# Reading the interface between a minibinder and a mycobacterial regulator

The target is a transcriptional regulator from Mycobacterium, possibly a single domain of it: MAHRFAIRRLGALPWPHGLGKNAGDTHPYKKLDTQLGSYLGDGRYDPAVHRRAYQSADPEYRRIVLDALNQMPWSIDLLDDVDAATTLARSSSLFDQPLPDDQSQWSDWARPYCTAKGLSRSWLGCPADIGPSRIADGRHRITYLRFHRPPEHEILVRVCGLPDNDNPGSPGIGKERSKPSAIRGH

The starting binder is a helical protein of 68 residues: MIKLTVRELEEMVDDEDADSDDFQFLFAYLLYMLENAKGSPDYGDWQRTYREVERAFREWKRRRYGRR

The two are predicted to dock like this:
Amino acid sequence: MAHRFAIRRLGALPWPHGLGKNAGDTHPYKKLDTQLGSYLGDGRYDPAVHRRAYQSADPEYRRIVLDALNQMPWSIDLLDDVDAATTLARSSSLFDQPLPDDQSQWSDWARPYCTAKGLSRSWLGCPADIGPSRIADGRHRITYLRFHRPPEHEILVRVCGLPDNDNPGSPGIGKERSKPSAIRGH
Amino acid sequence: MIKLTVRELEEMVDDEDADSDDFQFLFAYLLYMLENAKGSPDYGDWQRTYREVERAFREWKRRRYGRR
């Protein structure tokens, strides 16, 4: 199964199954989950509720969500980074070829468009990942883009034919799981 | 800001709900802690923690892109 680059309209992308996270107290998405819970109740887990709040230009929804997203380190340059990566995708024959398996092989041909933060943390190196029915990674960055670009705006994404990983809207940090030790080499 | 232990960082990056935003937040936190730890006994511990999170991020990307 393969991932590939694609150009997609923001308005055509899936809607989030949630934007809050069960994160540490200092993580902006912890407060976001609480505020969306107070405002939307269980609707905060329903992609149709998020779609309607966005499409109706609900100012309280916008305020709650952007208050959290503006605290993320990527918010400073995301809009320019996405547009630069998308322009590269449109003008480059590299997107007519299978993606290299090793992302380190992308850096030299992408260097004119990468920011000082490095390819691994740029949109080109870690774009949103769109599954068959959900945003598999990047639902917060996509939501930020939606508040700052019209629905017909086109962006570079990765597309995967695999079933979506369950989780971007689920509680995350602190979930119980099998305990590896803090030092994996017991 | 509260210090995170190596175990707490491992719990964050091993979480099945982890996404690229969690890693970008962790990198911003760790770069801030490294800058403030310069010249202290803790600096080496923060450097090692940064490298471990960097390794976890590469592993996370590999799993997501389906490469084995």

The target's site offers rings and nonpolar surface at His27, Pro28, Tyr29, Met72, Pro73 and Trp74. Charged groups include Lys21, Asp137, Arg139 and Arg141, and further surface comes from Ser120, Arg121, His3 and Arg158. The starting binder meets it with helices 2 and 3 and the loops beside them.

Every structure and binding outcome here is computed, not measured. Each variant is compared with the parent sequence, meaning the best design up to that point.

## Helix 2 and the end of helix 3

Does the F25A/G66A variant bind the target more tightly than the parent sequence?

No, binding is predicted to be weaker. The binder's Phe25, on helix 2, rests against the target's His27, Pro28 and Met72, while Gly66 in its tail only grazes target His3. The variant has no reliable pose, but alanine probably leaves much of the ring's space empty.

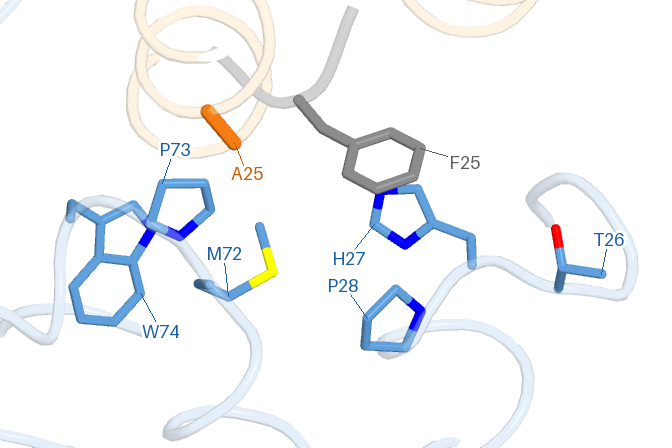
F25A beside target His27, Pro28 and Met72, with the old side chain gray, the new one orange and target residues blue. Dashes in these pictures mark polar contacts in a single prediction; some don't hold up in repeat predictions, and the text doesn't count them.

What does D21M/K61Q do to binding?

It is predicted to impair it. The binder's Asp21 hydrogen-bonds to the target's Tyr29, Trp74 and His140 and forms a salt bridge with Arg141. Methionine has no charge to offer that network. On binder helix 3, Lys61 hydrogen-bonds to target Gln103. The new contacts are uncertain, so either mutation could be responsible.

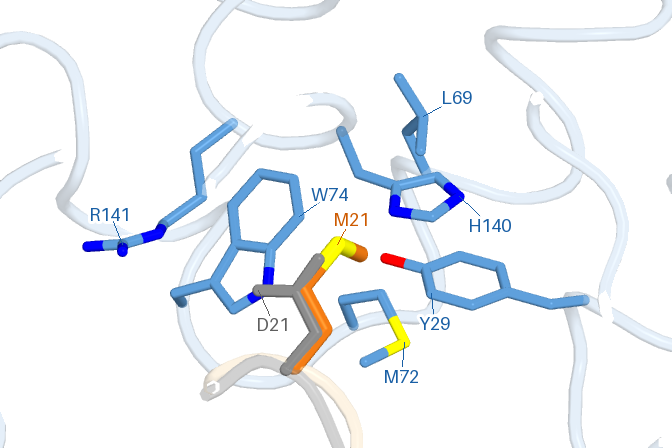
D21M, laid onto the earlier pose, among target Tyr29, Trp74, His140 and Arg141.

Is there reason to worry about D22E/R64H?

Yes, binding is predicted to worsen. The binder's Asp22 pairs with target Lys21 and hydrogen-bonds to His27, while its Arg64 reaches the backbone of target Ala136. Glutamate keeps the charge but extends it, and histidine is shorter than arginine. Reach may matter, though the variant cannot be placed with confidence.

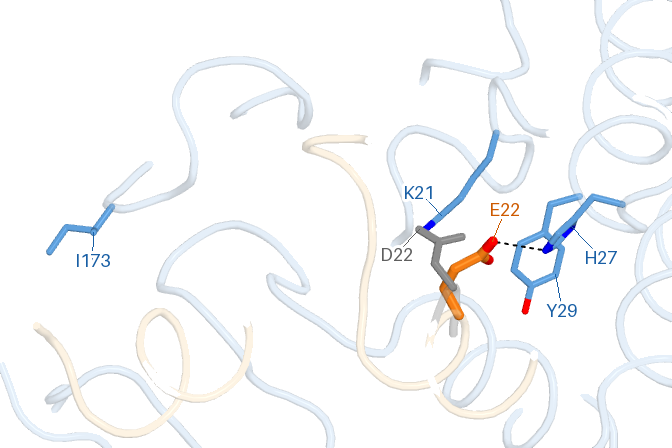
D22E near target Lys21, His27 and Tyr29.

Does F25L/F27I make a better, worse or equivalent binder?

A far better one, by prediction. On the binder, Leu25 keeps the ring's contacts with target His27, Pro28 and Met72, and Ile27 still lies against target Arg121. The pose shifts: binder Glu54 gains a hydrogen bond to target Ser120 and binder Lys61 meets target Cys126, though binder Asp21 loses its bond to target His140. Smaller hydrophobic side chains may let the helix seat better. Both mutations enter the parent sequence.

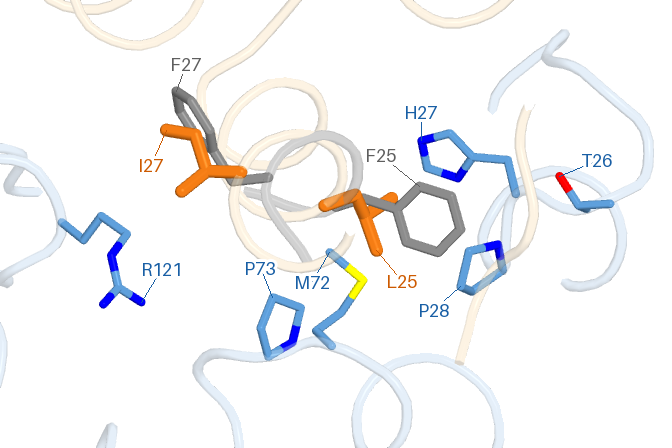
F25L/F27I with target His27, Pro28, Met72 and Arg121.

With Y65D/G66Q, would the complex be more or less stable?

About equally stable, as modelled. The binder's Tyr65 lies against target Asp129 and Arg158. Aspartate forms a salt bridge with Arg158 but puts a negative charge near Asp129, and these effects may cancel. Binder Gln66, unlike the glycine, brushes target Asp101, and the pose moves. The parent sequence is retained.

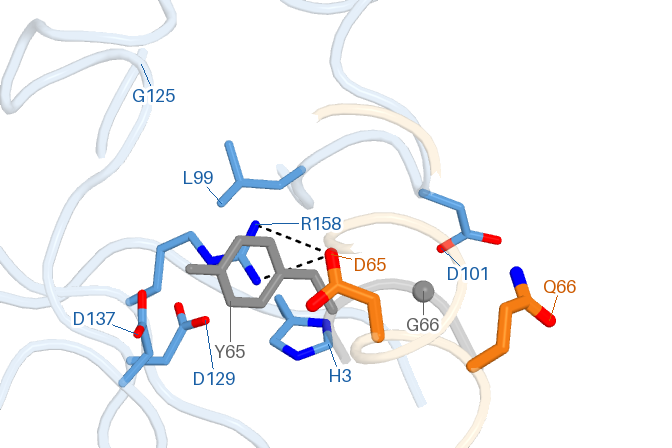
Y65D/G66Q near target His3, Asp101, Asp129 and Arg158.

## Along helix 2 and its neighbors

Does L31T/K38P tighten binding to the target?

Yes, binding is predicted to be much tighter. Binder Leu31 only skims target Arg121, whereas the shorter threonine settles against it. Binder position 38, in a loop, makes no lasting contact as either residue, though proline could stiffen the loop.

In the shifted pose, the backbones of binder Met1 and Ile2 hydrogen-bond to target Gln71, and Met1 meets target Pro73. Binder Asp21 gives up contact with target Met72 and its side-chain bonds to Tyr29 and Trp74. The newly engaged N-terminus may explain the gain, but neither mutation can be credited alone. Both join the parent sequence.

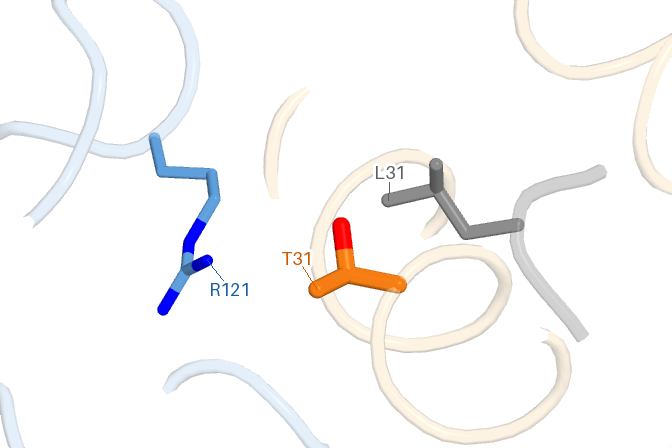
L31T beside target Arg121.

How does L25I/R63Y affect binding?

It is expected to impair it. Binder Leu25 now sits against target Pro28, Tyr29 and Pro73. Isoleucine adds Met72 and Trp74, yet binder Leu4 leaves target Pro28, and binder Asp21 and Asp22 lose contacts with target Tyr29. Branching near the backbone may unsettle these neighbors. Binder position 63 goes from no stable contact to a glancing one with target Gly174.

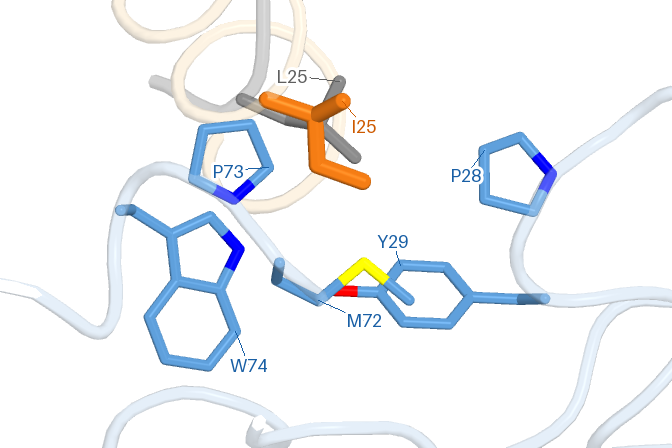
L25I among target Pro28, Tyr29, Met72, Pro73 and Trp74.

Might S20Y/W60V damage binding?

Yes, the predicted loss is large. Binder Ser20, at the start of helix 2, hydrogen-bonds to target Asp137 and Arg141, and binder Trp60 covers the same aspartate from helix 3. Tyrosine is probably too bulky for the first role and valine too small for the second, although no dependable pose emerges.

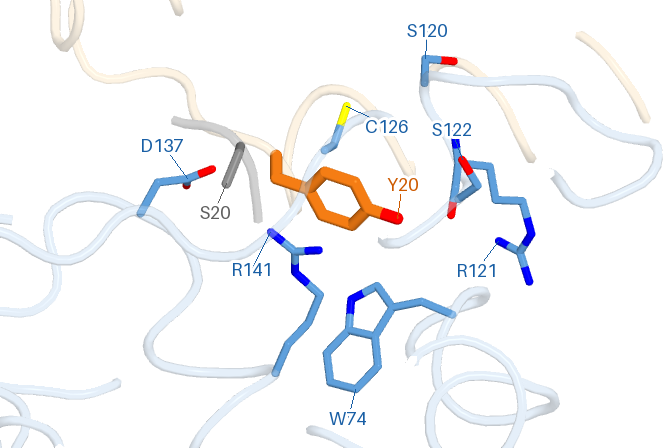
S20Y with target Trp74, Asp137 and Arg141.

Is M1Y/I27Y an improvement, a setback or neither?

A large predicted setback. Binder Tyr1 loses methionine's hold on target Gln71 and Pro73, and binder Ile2 comes away too. Binder Tyr27 keeps target Arg121 but loses Ser120. The pose shifts, and binder Asp21 regains its earlier contacts with target Tyr29, Met72 and Trp74, which apparently do not compensate.

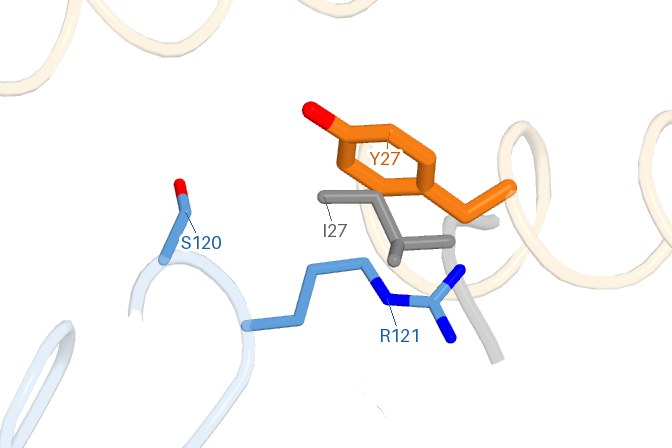
I27Y beside target Ser120 and Arg121.

## Helix 3 and the rim of the site

Would Y29F/Y65N make the complex more or less stable?

Much less stable, the prediction says. The binder's Tyr29 touches target Pro73, but phenylalanine, lacking only the hydroxyl, does not stay in contact. Binder Asn65 trades tyrosine's packing against target His3, Asp129 and Arg158 for a hydrogen bond to Arg158. Since aspartate was tolerated there in an earlier parent, the shift that releases the binder's N-terminus may matter more than losing this ring.

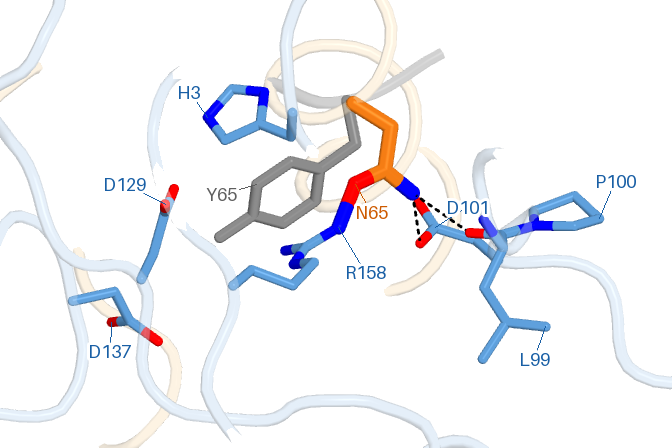
Y65N near target His3, Asp129 and Arg158.

Does the E54D/F57N variant hold the target more tightly?

No, predicted binding is far weaker. Binder Asp54 hydrogen-bonds to target Ser120, which glutamate only grazes in this parent. However, binder Phe57 covers target Ser120 and Cys126, and asparagine hardly reaches Ser120. Binder Asp19 also loses its salt bridge to target Arg139, and binder Ser20 its bond to target Arg141. The new hydrogen bond seems poor compensation.

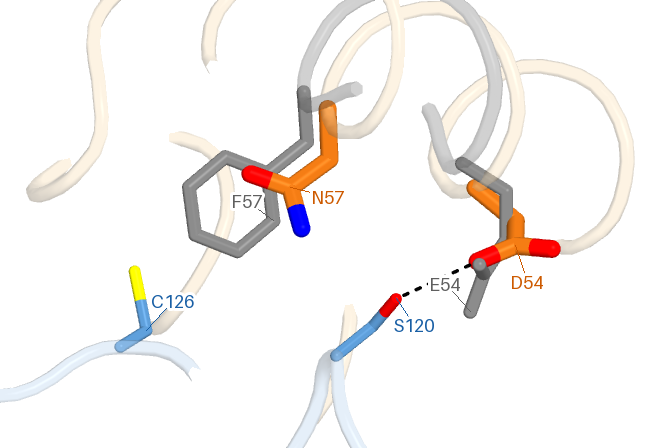
E54D/F57N beside target Ser120 and Cys126.

What happens to binding with M12K/R63F?

It falls sharply in the prediction. Binder Met12, on helix 1, lies against target His27 and Pro28. Lysine instead meets target Asn22 and Ala23 and approaches the like charge of Lys21, probably a poor exchange for nonpolar packing. Binder Phe63 merely brushes target Arg177, and the shifted pose loses contacts from binder Met1 and Ile2.

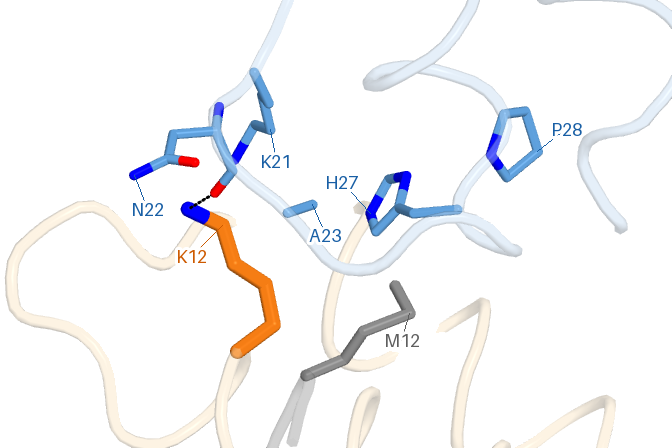
M12K near target Lys21, Asn22, Ala23, His27 and Pro28.

## The termini and the polar contacts

Should I2L/Y65F be a concern?

Yes, binding is predicted to worsen greatly. Binder Ile2 nestles against target Pro28, Gln71 and Pro73 and pairs backbones with Gln71, but leucine keeps none of this. Binder Phe65 retains tyrosine's contacts with target His3, Asp129 and Arg158. That suggests position 2 is the cause, although it is not changed alone.

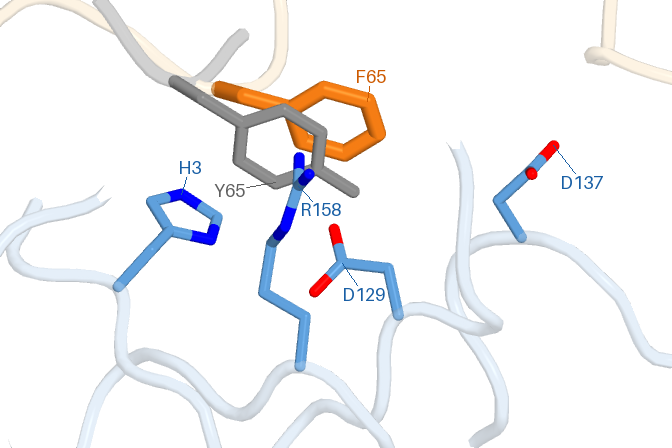
Y65F with target His3, Asp129 and Arg158.

Does Y29R/R64F give a better binder, a worse one or an equivalent?

A far worse one, as computed. Binder Arg29 leaves target Pro73 to hydrogen-bond with Thr26. Binder Arg64 has a salt bridge to target Asp129 and a bond to the Ala136 backbone, and phenylalanine can make neither, merely resting on Ala136 and Asp137. The pose shifts, again loosening the binder's N-terminus.

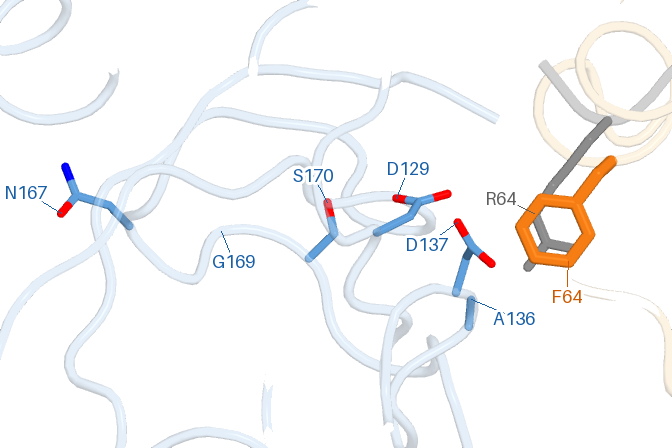
R64F near target Asp129, Ala136 and Asp137.

If D22G/Y65F went in, how would the complex's stability change?

It is expected to drop steeply. Glycine removes the binder side chain that engages target Lys21, His27 and Tyr29, and it may weaken helix 2. Binder Phe65 keeps its ring, so position 22 is the likelier cause, but there is no trustworthy pose to check.

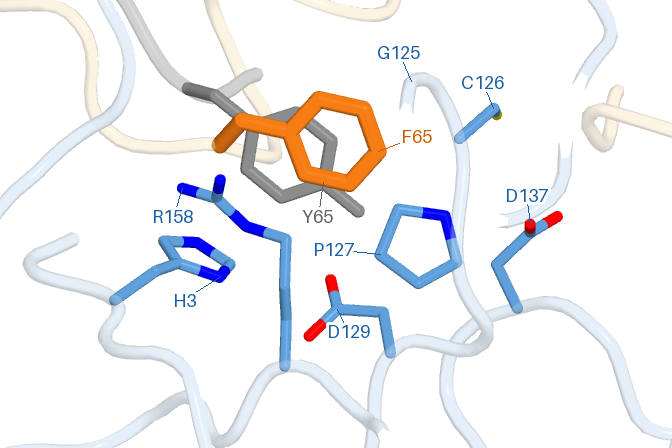
Y65F near target His3, Asp129 and Arg158.

Is binding tighter with E8Q/E35D?

No, it is predicted to be much weaker. Binder Glu8, on helix 1, hydrogen-bonds to target Thr26, and binder Glu35 skims target Arg121. Neither replacement keeps steady contact, and the binder's N-terminus loses its grip as the pose shifts. The local contacts do not readily explain so large a loss.

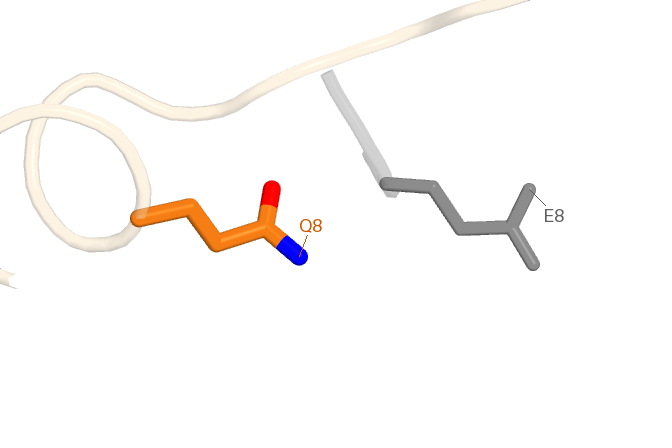
E8Q, with the old binder laid onto the new pose and no target residue near enough to draw.

## What this target wants

The best design carries F25L/F27I/L31T/K38P and has a confidently modelled interface, with predicted binding far better than at the start: MIKLTVRELEEMVDDEDADSDDFQLLIAYLTYMLENAPGSPDYGDWQRTYREVERAFREWKRRRYGRR

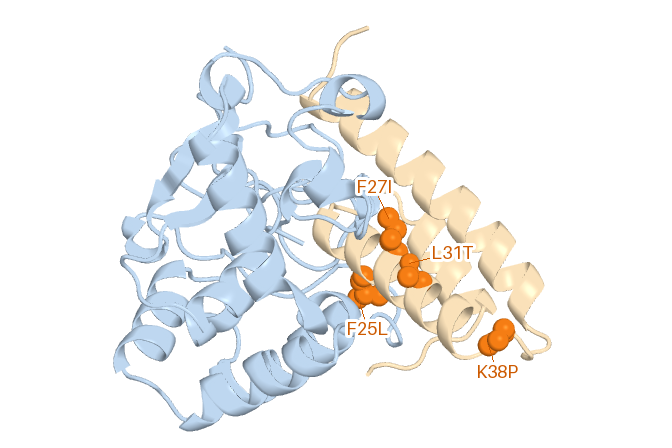
The final complex, with the target pale blue, the binder pale orange and side chains differing from the start as orange spheres.

Because mutations come in pairs, preferences at single positions remain inferences. The predictions favor a polar anchor of binder Asp19, Ser20, Asp21 and Asp22, with short side chains facing target Lys21, His27, Asp137, Arg139, His140 and Arg141.

They also favor moderately sized side chains along binder helix 2: Leu25 by target Pro28 and Pro73, and Ile27 and Thr31 by target Arg121, with Pro38 in the following loop. Binder Met1 and Ile2 belong against target Gln71 and Pro73, apparently supported by binder Glu8, Met12 and Tyr29. On binder helix 3, the favored design keeps aromatic Phe57 and Trp60 over target Cys126 and Asp137, and positive Arg64 beside target Asp129. Binder position 65 seems more tolerant.

The predictions discourage removing the anchor's charges or lengthening its side chains, placing rings at binder positions 25 and 27, shrinking position 25 to alanine, and bringing lysine near target Lys21. Even conservative swaps deserve caution, since variants that loosen the binder's N-terminus consistently fare much worse in the models.